Client: The target is a bacterial DUF4258 domain-containing protein, possibly just one domain of it. Its site spans the N-terminus and nearby helix, strand and loop residues.

Target: MARYKFTEYFEKEVLRKRPYIKKEWCIRVLDNPLRSEPQEGNRYRFWGQIEELEGRILRVVTLEDKVTIHNAFPDRGFKP

Starting antibody Fv: VH: QVQLQQPGTDLVKPGASVKLSCKASGYTFTTKFMHWVKQRPGQGLEWIGNIIHPNLPPNQNEKFKNKATLTVDKSSSTAYMHLSSLTSEDSAVYYCAIVYGSDEYWGQGTTLTVSS VL: DIVMTQSQKFMSTSVGDRVSVTCKASQNVGTDSAWYQQKPGQSPKALIYSASTRASGVPDRFTGSGSGTDFTLTISDVQSEDLTEYFCEQNYNITNTFGGGTKLEIK

Predicted complex (target, then binder):
Amino acid sequence: MARYKFTEYFEKEVLRKRPYIKKEWCIRVLDNPLRSEPQEGNRYRFWGQIEELEGRILRVVTLEDKVTIHNAFPDRGFKP
Amino acid sequence: QVQLQQPGTDLVKPGASVKLSCKASGYTFTTKFMHWVKQRPGQGLEWIGNIIHPNLPPNQNEKFKNKATLTVDKSSSTAYMHLSSLTSEDSAVYYCAIVYGSDEYWGQGTTLTVSS
Amino acid sequence: DIVMTQSQKFMSTSVGDRVSVTCKASQNVGTDSAWYQQKPGQSPKALIYSASTRASGVPDRFTGSGSGTDFTLTISDVQSEDLTEYFCEQNYNITNTFGGGTKLEIK
């Protein structure tokens, strides 16, 4: 059955631009998000707190299947 | 211990509807996708769809979009699949399953018989 | 839908043999493939995921290989309990699909 996976864009661009991000953090956010919602382009976005980032909020973006991770970045604009 | 409990059998008439259940224990419910799989007698496996959070739409096989509706009830730790307009083609074993870490956990299946 | 084809419905083998079950995808699925074992009257059991990774507790005699469109499950030193049915599966796109199955039988 489907397992969490990462797009080529995530592997090549996101991790290269933000090498401090760990794939396991993205999975933790998807498993138990503080908030989740659809966004443009048939994608979904998820927010979670990452203790290893001094408690900062990570935004994780998936494709339509909600298991294929496309993007991740710290989101200073997250409103609880 | 991760466990998925399903009723063993259900017998229904053509044209009716049925709601199959899968009760989860041993992990925090709604943190893993609940998958549903159909197997007709002597035949292979068909993936129906999956669901994780009650506030997100499920992922569904297009073949089943007008047949099956997937829901979850966090308070009872139970996933449901509603099957409508039953025909003999719906007679099958229906499994629920999750991926937890590197492992898969499957219910024992519910044998649904649609008898004319 | 992505079709997964297991061209052999039945394969004959003997205890101690090496046997390979094959599966072809109708399009490139990368390594997003799995193998399942199912004994009569039981739920499927995941053996291999991500094309080549063994699930927990799966004996070393089970090896998954392949990528793209061609996938193989190899069983070395076949045991009597291995004489059952095997399914491949893809989880590349939103709709997962299974192969038709291959039953291993005693020669």
């Amino acid at each position: 059955m489907a397992r969490y996976k990462f797009t080529e864009y995530f592997e090549k661009e996101v991790l290269r631009k933000r090498p401090y991000i760990k794939k396991e953090w993205c999975i933790r956010v998807l498993d138990n998000p503080l908030r989740s919602e659809p966004q443009e382009g048939n994608r979904y976005r998820f927010w979670g707190q990452i203790e290893e980032l001094e408690g900062r909020i990570l935004r994780v973006v998936t494709l339509e299947d909600k298991v294929t991770i496309h993007n991740a970045f710290p989101d200073r604009g997250f409103k609880p | 211990q991760v466990q998925l409990q399903q009723p063993g059998t259900d017998l229904v008439k053509p044209g009716a509807s049925v709601k199959l259940s899968c009760k989860a224990s041993g992990y925090t419910f709604t943190t893993k996708f609940m998958h549903w799989v159909k197997q007709r007698p002597g035949q292979g496996l068909e993936w129906i769809g999956n669901i994780i959070h009650p506030n997100l739409p499920p992922n569904q096989n297009e073949k089943f979009k007008n047949k099956a509706t997937l829901t979850v009830d966090k308070s009872s730790s139970t996933a449901y699949m509603h099957l409508s307009s039953l025909t003999s083609e719906d007679s099958a074993v229906y499994y629920c399953a999750i991926v937890y870490g590197s492992d898969e956990y499957w219910g024992q299946g519910t044998t649904l018989t649609v008898s004319s | 839908d992505i079709v997964m084809t297991q061209s052999q419905k039945f394969m004959s083998t003997s205890v101690g043999d090496r046997v390979s079950v094959t599966c072809k995808a109708s399009q490139n699925v990368g390594t997003d493939s799995a193998w399942y074992q199912q004994k009569p009257g039981q739920s499927p059991k995941a053996l291999i995921y991500s094309a080549s990774t063994r699930a927990s507790g799966v004996p070393d005699r089970f090896t998954g290989s392949g990528s793209g469109t061609d996938f193989t499950l190899t069983i070395s030193d076949v045991q009597s309990e291995d004489l059952t049915e095997y399914f491949c599966e893809q989880n590349y796109n939103i709709t997962n699909t299974f192969g038709g199955g291959t039953k291993l039988e005693i020669k």

Consultant: All structures and binding effects here are model predictions, not laboratory measurements. Numbering is sequential along each chain, and residues without VH or VL are the target's.

Client: What about VH E104D with VL Y92E? The glutamate binds R3 and M1's backbone; the tyrosine's backbone binds K5.

Consultant: Predicted affinity decreases. The aspartate keeps the R3 salt bridge but loses M1, perhaps through shorter reach, and VL E92 only grazes K5.

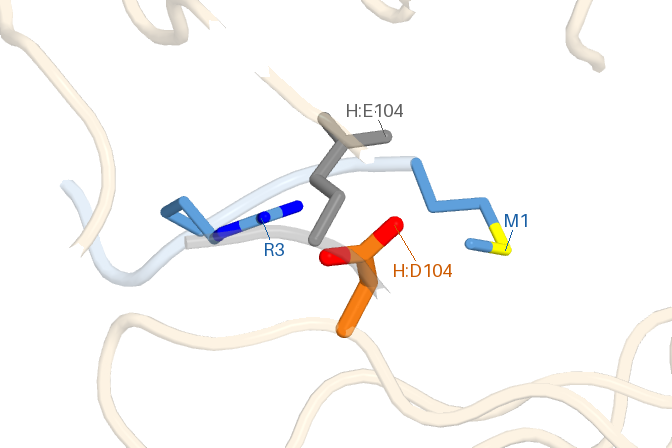
VH E104D beside M1 and R3, with the old side chain gray, the new orange and target residues blue. The close-ups each come from a single predicted structure, whose polar contacts are dashed; the description keeps to bonds found in a majority of the models.

Client: And VH L56E/V99A? The leucine rests against S36, Y44, F46 and K66, the valine against R3.

Consultant: Predicted affinity is essentially unchanged, so neither is kept. The pose shifts, placing the glutamate near like-charged D65, while the alanine still meets R3. New contacts with A2, Y4 and K5 may offset the losses.

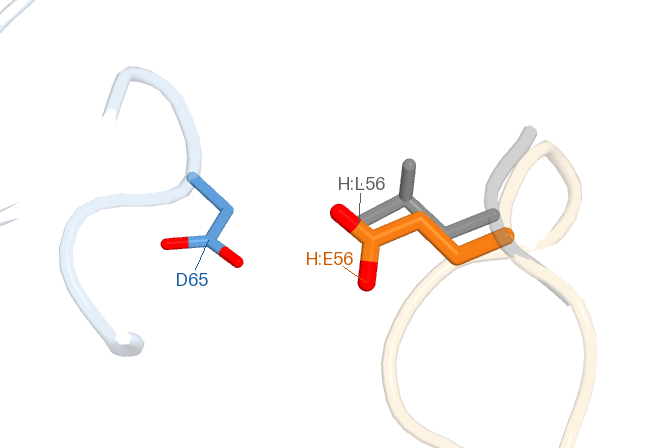
VH L56E near D65, with the old binder overlaid on the new pose.

Client: VH Y100R with VL D32N/N96Q? The tyrosine has no stable contact, the aspartate pairs with K5, and the asparagine binds A2's backbone.

Consultant: This outperforms in silico and becomes the best design so far. VL Q96 keeps the A2 bond and reaches M1, plausibly through its extra length. VL N32 hydrogen-bonds to K5, while VH R100 finds no stable partner. No edit earns sole credit.

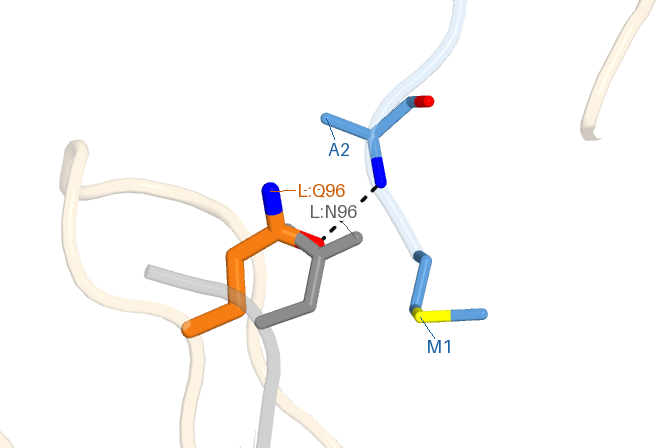
VL N96Q beside M1 and A2.

Client: VH K32Q with VL N32W? The lysine now just brushes D31; the asparagine holds K5.

Consultant: It scores far below the best design so far in silico, with no reliable pose. Tryptophan may crowd the K5 region, but that is conjecture.

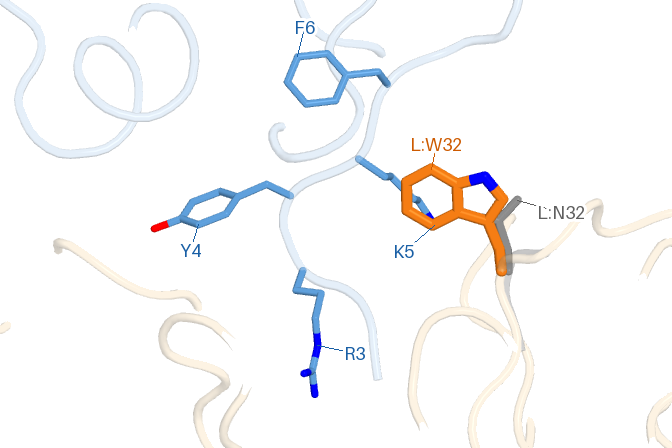
VL N32W near R3, Y4, K5 and F6, overlaid on the earlier pose.

Client: VH K32E/R100N? That replaces the lysine near D31 and the unpartnered arginine.

Consultant: Predicted affinity decreases sharply, and the binding mode is uncertain. Removing positive charges and adding an acid may repel D31.

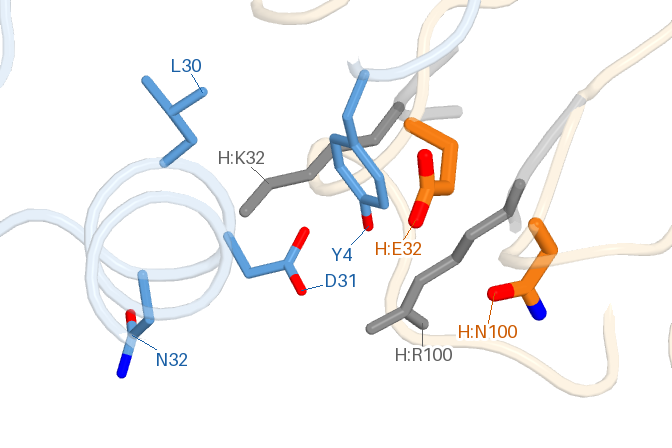
VH K32E/R100N near Y4, L30, D31 and N32, overlaid on the earlier pose.

Client: VH H53D with VL N91Y? The histidine initially lies against P33; the asparagine contacts M1, A2 and K5.

Consultant: The pair is computed to be favorable and carries forward. VH D53 hydrogen-bonds to S36 and touches F46, while VL Y91 preserves the asparagine's contacts. VH K32 also gains L30's backbone. The added polar anchoring may explain the gain.

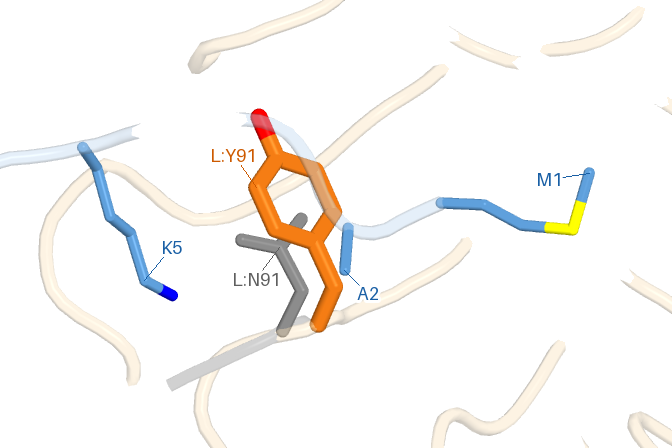
VL N91Y beside M1, A2 and K5.

Client: VH K32Y with VL E89I/Q96D? The lysine contacts L30 and D31, the glutamate binds M1's backbone, and the glutamine holds M1 and A2.

Consultant: This underperforms badly in silico. The pose moves, and the tyrosine merely skims R3. The aspartate pairs with K5 but leaves M1, and isoleucine cannot hydrogen-bond to M1. A loosened grip on the N-terminus probably contributes.

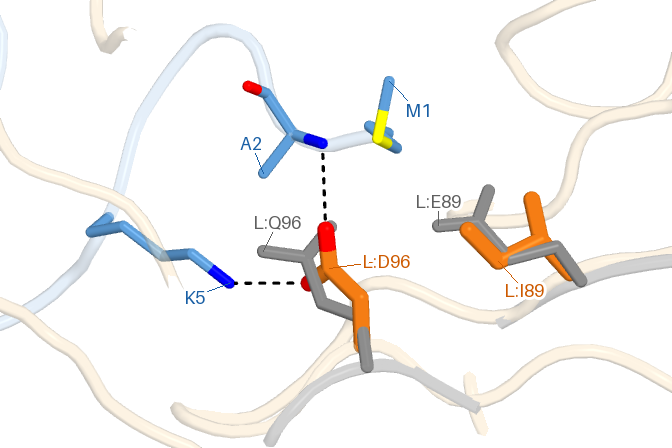
VL Q96D/E89I near M1, A2 and K5, with the old binder overlaid on the new pose.

Client: VH L56H/P57W with VL N32E? The leucine covers the Y44/F46 patch, the proline's backbone binds K66, and the asparagine now grazes K5.

Consultant: The set is computed to be strongly unfavorable, and no dependable pose emerges. Bulky rings might distort CDR-H2, though no contacts are available to show it.

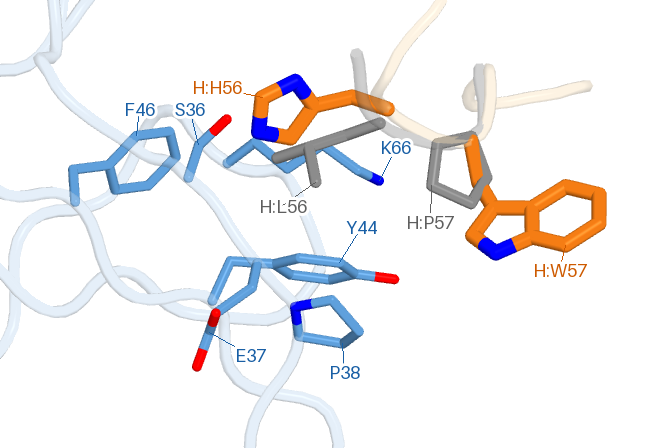
VH L56H/P57W near S36, Y44, F46 and K66, overlaid on the earlier pose.

Client: VH T31I/F33N? The threonine has no lasting contact; the phenylalanine touches A2, R3, Y4 and V67.

Consultant: Predicted affinity increases, making this the best design so far. The asparagine hydrogen-bonds to A2's backbone, the isoleucine stays unengaged, and VH P57 regains Y44. A small polar group may suit this exposed backbone, though neither edit is isolated.

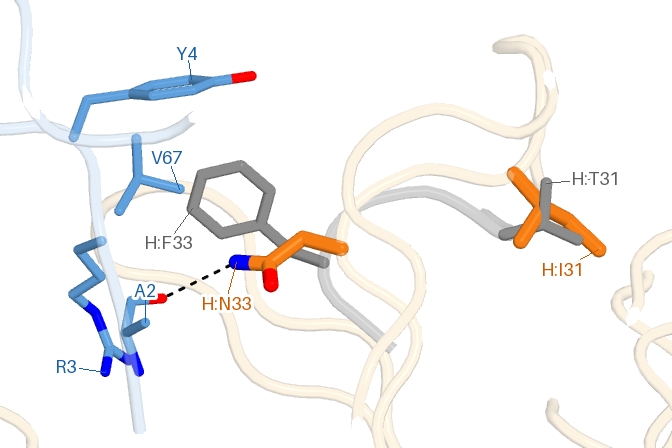
VH F33N/T31I near A2, R3, Y4 and V67.

Client: VH D53G/R100N? The aspartate binds S36, and the arginine now forms a salt bridge with D31.

Consultant: The variant underperforms in silico. Neither replacement holds the target. VH K32 takes over the D31 bridge, apparently without making up the loss.

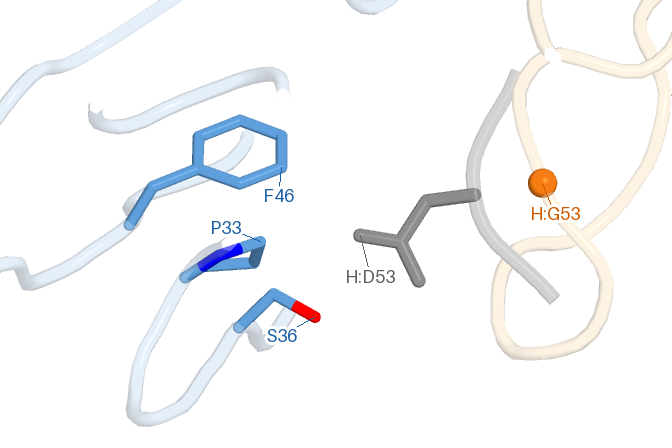
VH D53G near P33, S36 and F46.

Client: VH D53W/N55R/N59D? The aspartate binds S36, VH N55 brushes it, and VH N59 hydrogen-bonds to D65's backbone and K66.

Consultant: Predicted affinity decreases steeply. Tryptophan reaches L30, P33 and F46, arginine makes only glancing contacts, and the new aspartate pairs with K66. Losing the S36 and D65 bonds may outweigh those additions.

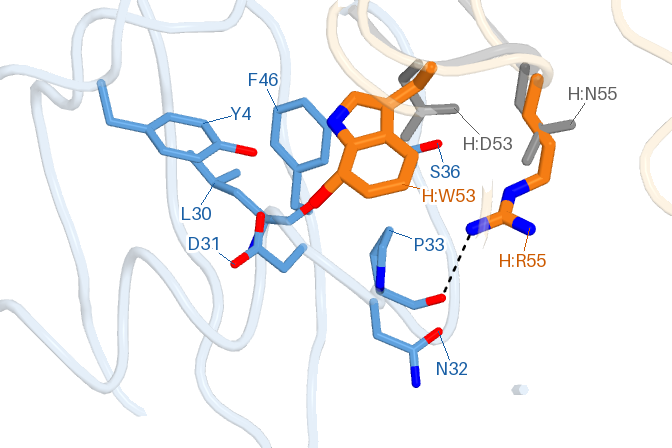
VH D53W/N55R near L30, P33, S36 and F46.

Client: VH G101Q with VL Q96W? The glycine's backbone binds R3; the glutamine holds M1 and A2.

Consultant: It scores below the best design so far in silico. VH Q101 adds a bond to Y4's backbone, but tryptophan leaves M1 and drops the A2 hydrogen bond, resting against A2 and D65. Its bulk may fit poorly, and the D31 bridge and K5 bond also disappear.

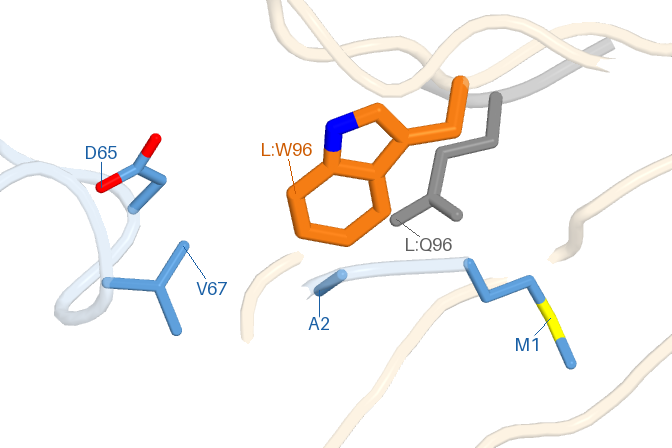
VL Q96W near M1, A2, D65 and V67.

Client: VH V99E/E104F? The valine touches M1 and R3; the glutamate pairs with R3.

Consultant: That is computed to be unfavorable. The R3 bridge moves to VH E99, and phenylalanine lies against R3. Relocating the charge seems not to compensate for lost links to M1, D31 and K5.

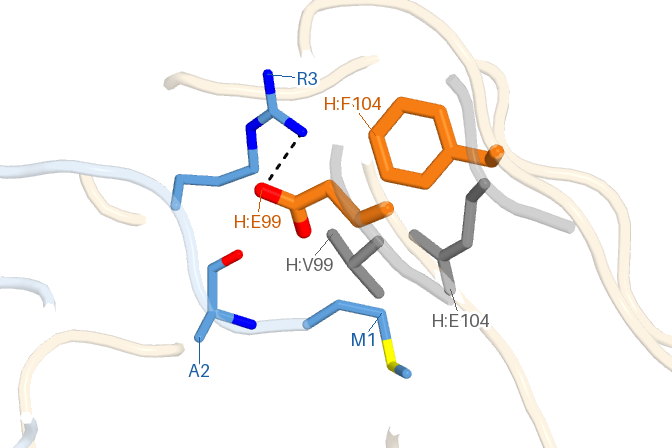
VH V99E/E104F beside M1, A2 and R3.

Client: VH L56F with VL N32S? The leucine sits on the Y44/F46 patch; the asparagine binds K5.

Consultant: Predicted affinity decreases. Both replacements keep those contacts, but VH D53 loses S36 and VH P57 loses Y44, suggesting the ring displaces its neighbors.

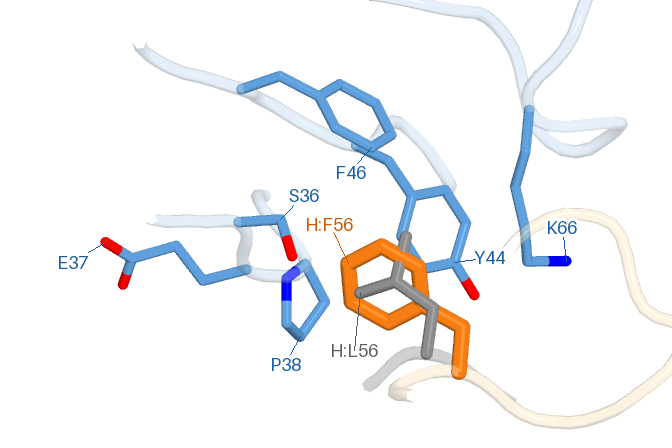
VH L56F among S36, E37, P38, Y44, F46 and K66.

Client: VH N50I/P58K/D103N? These lightly touch A2, K66 and R3, respectively.

Consultant: The variant underperforms in silico. The isoleucine and lysine find no partners, the asparagine still grazes R3, and VH N33 switches from A2 to Y4. These small differences offer no clear explanation.

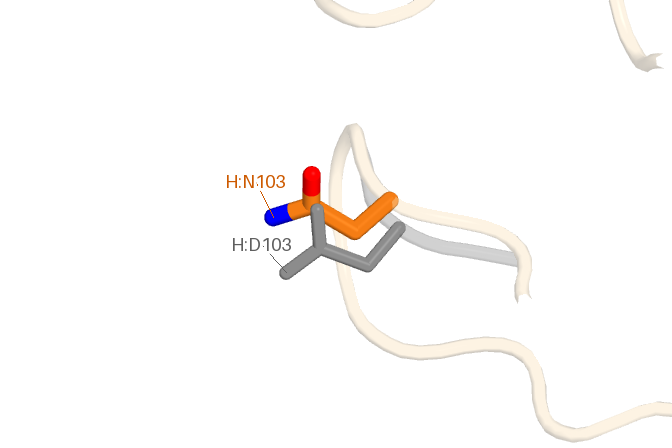
VH D103N, with no target residue close enough to draw.

Client: VH L56W with VL N32Q/Y91W? The leucine covers Y44 and F46, the asparagine binds K5, and the tyrosine touches M1 and A2.

Consultant: This is computed to be highly unfavorable. Both VL replacements engage K5, and VH W56 hydrogen-bonds to S36 but leaves E37 and Y44. VH D53, P57 and N59 all lose contacts, again suggesting crowding in CDR-H2.

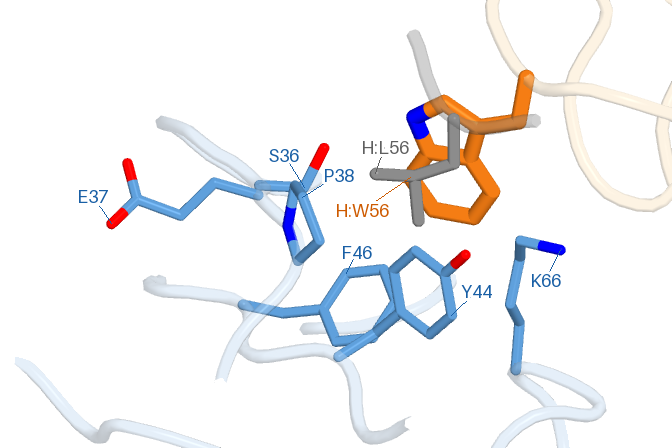
VH L56W among S36, E37, P38, Y44, F46 and K66.

Client: Which design is best overall?

Consultant: The one carrying VH T31I/F33N/H53D/Y100R and VL D32N/N91Y/N96Q. It far outperforms the start in silico, with a confidently predicted interface.

Final design: VH: QVQLQQPGTDLVKPGASVKLSCKASGYTFTIKNMHWVKQRPGQGLEWIGNIIDPNLPPNQNEKFKNKATLTVDKSSSTAYMHLSSLTSEDSAVYYCAIVRGSDEYWGQGTTLTVSS VL: DIVMTQSQKFMSTSVGDRVSVTCKASQNVGTNSAWYQQKPGQSPKALIYSASTRASGVPDRFTGSGSGTDFTLTISDVQSEDLTEYFCEQYYNITQTFGGGTKLEIK

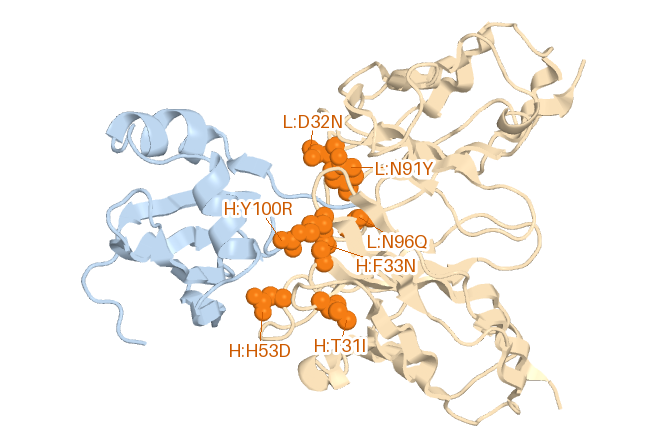
The final complex, target pale blue and binder pale orange, with side chains that differ from the start as orange spheres.

Client: What does this target want from a binder?

Consultant: The predictions favor enclosing its N-terminus with hydrogen-bonding side chains: VL Y36 and E89 for M1's backbone, VH N33 and VL Q96 for A2's. VL Y91 and VH W106 add aromatic packing. R3 suits a glutamate at VH 104, K5 an asparagine at VL 32, and D31 positive charges at VH 32 and 100.

In CDR-H2, they favor aspartate at VH 53 for S36, leucine and proline at VH 56 and 57 against Y44, and asparagine at VH 59 for D65 and K66. They disfavor large rings at VH 53, VH 56 and VL 96, replacing VH K32, and trading backbone hydrogen bonds for new salt bridges. Because edits always come in groups, each single-position preference remains an inference.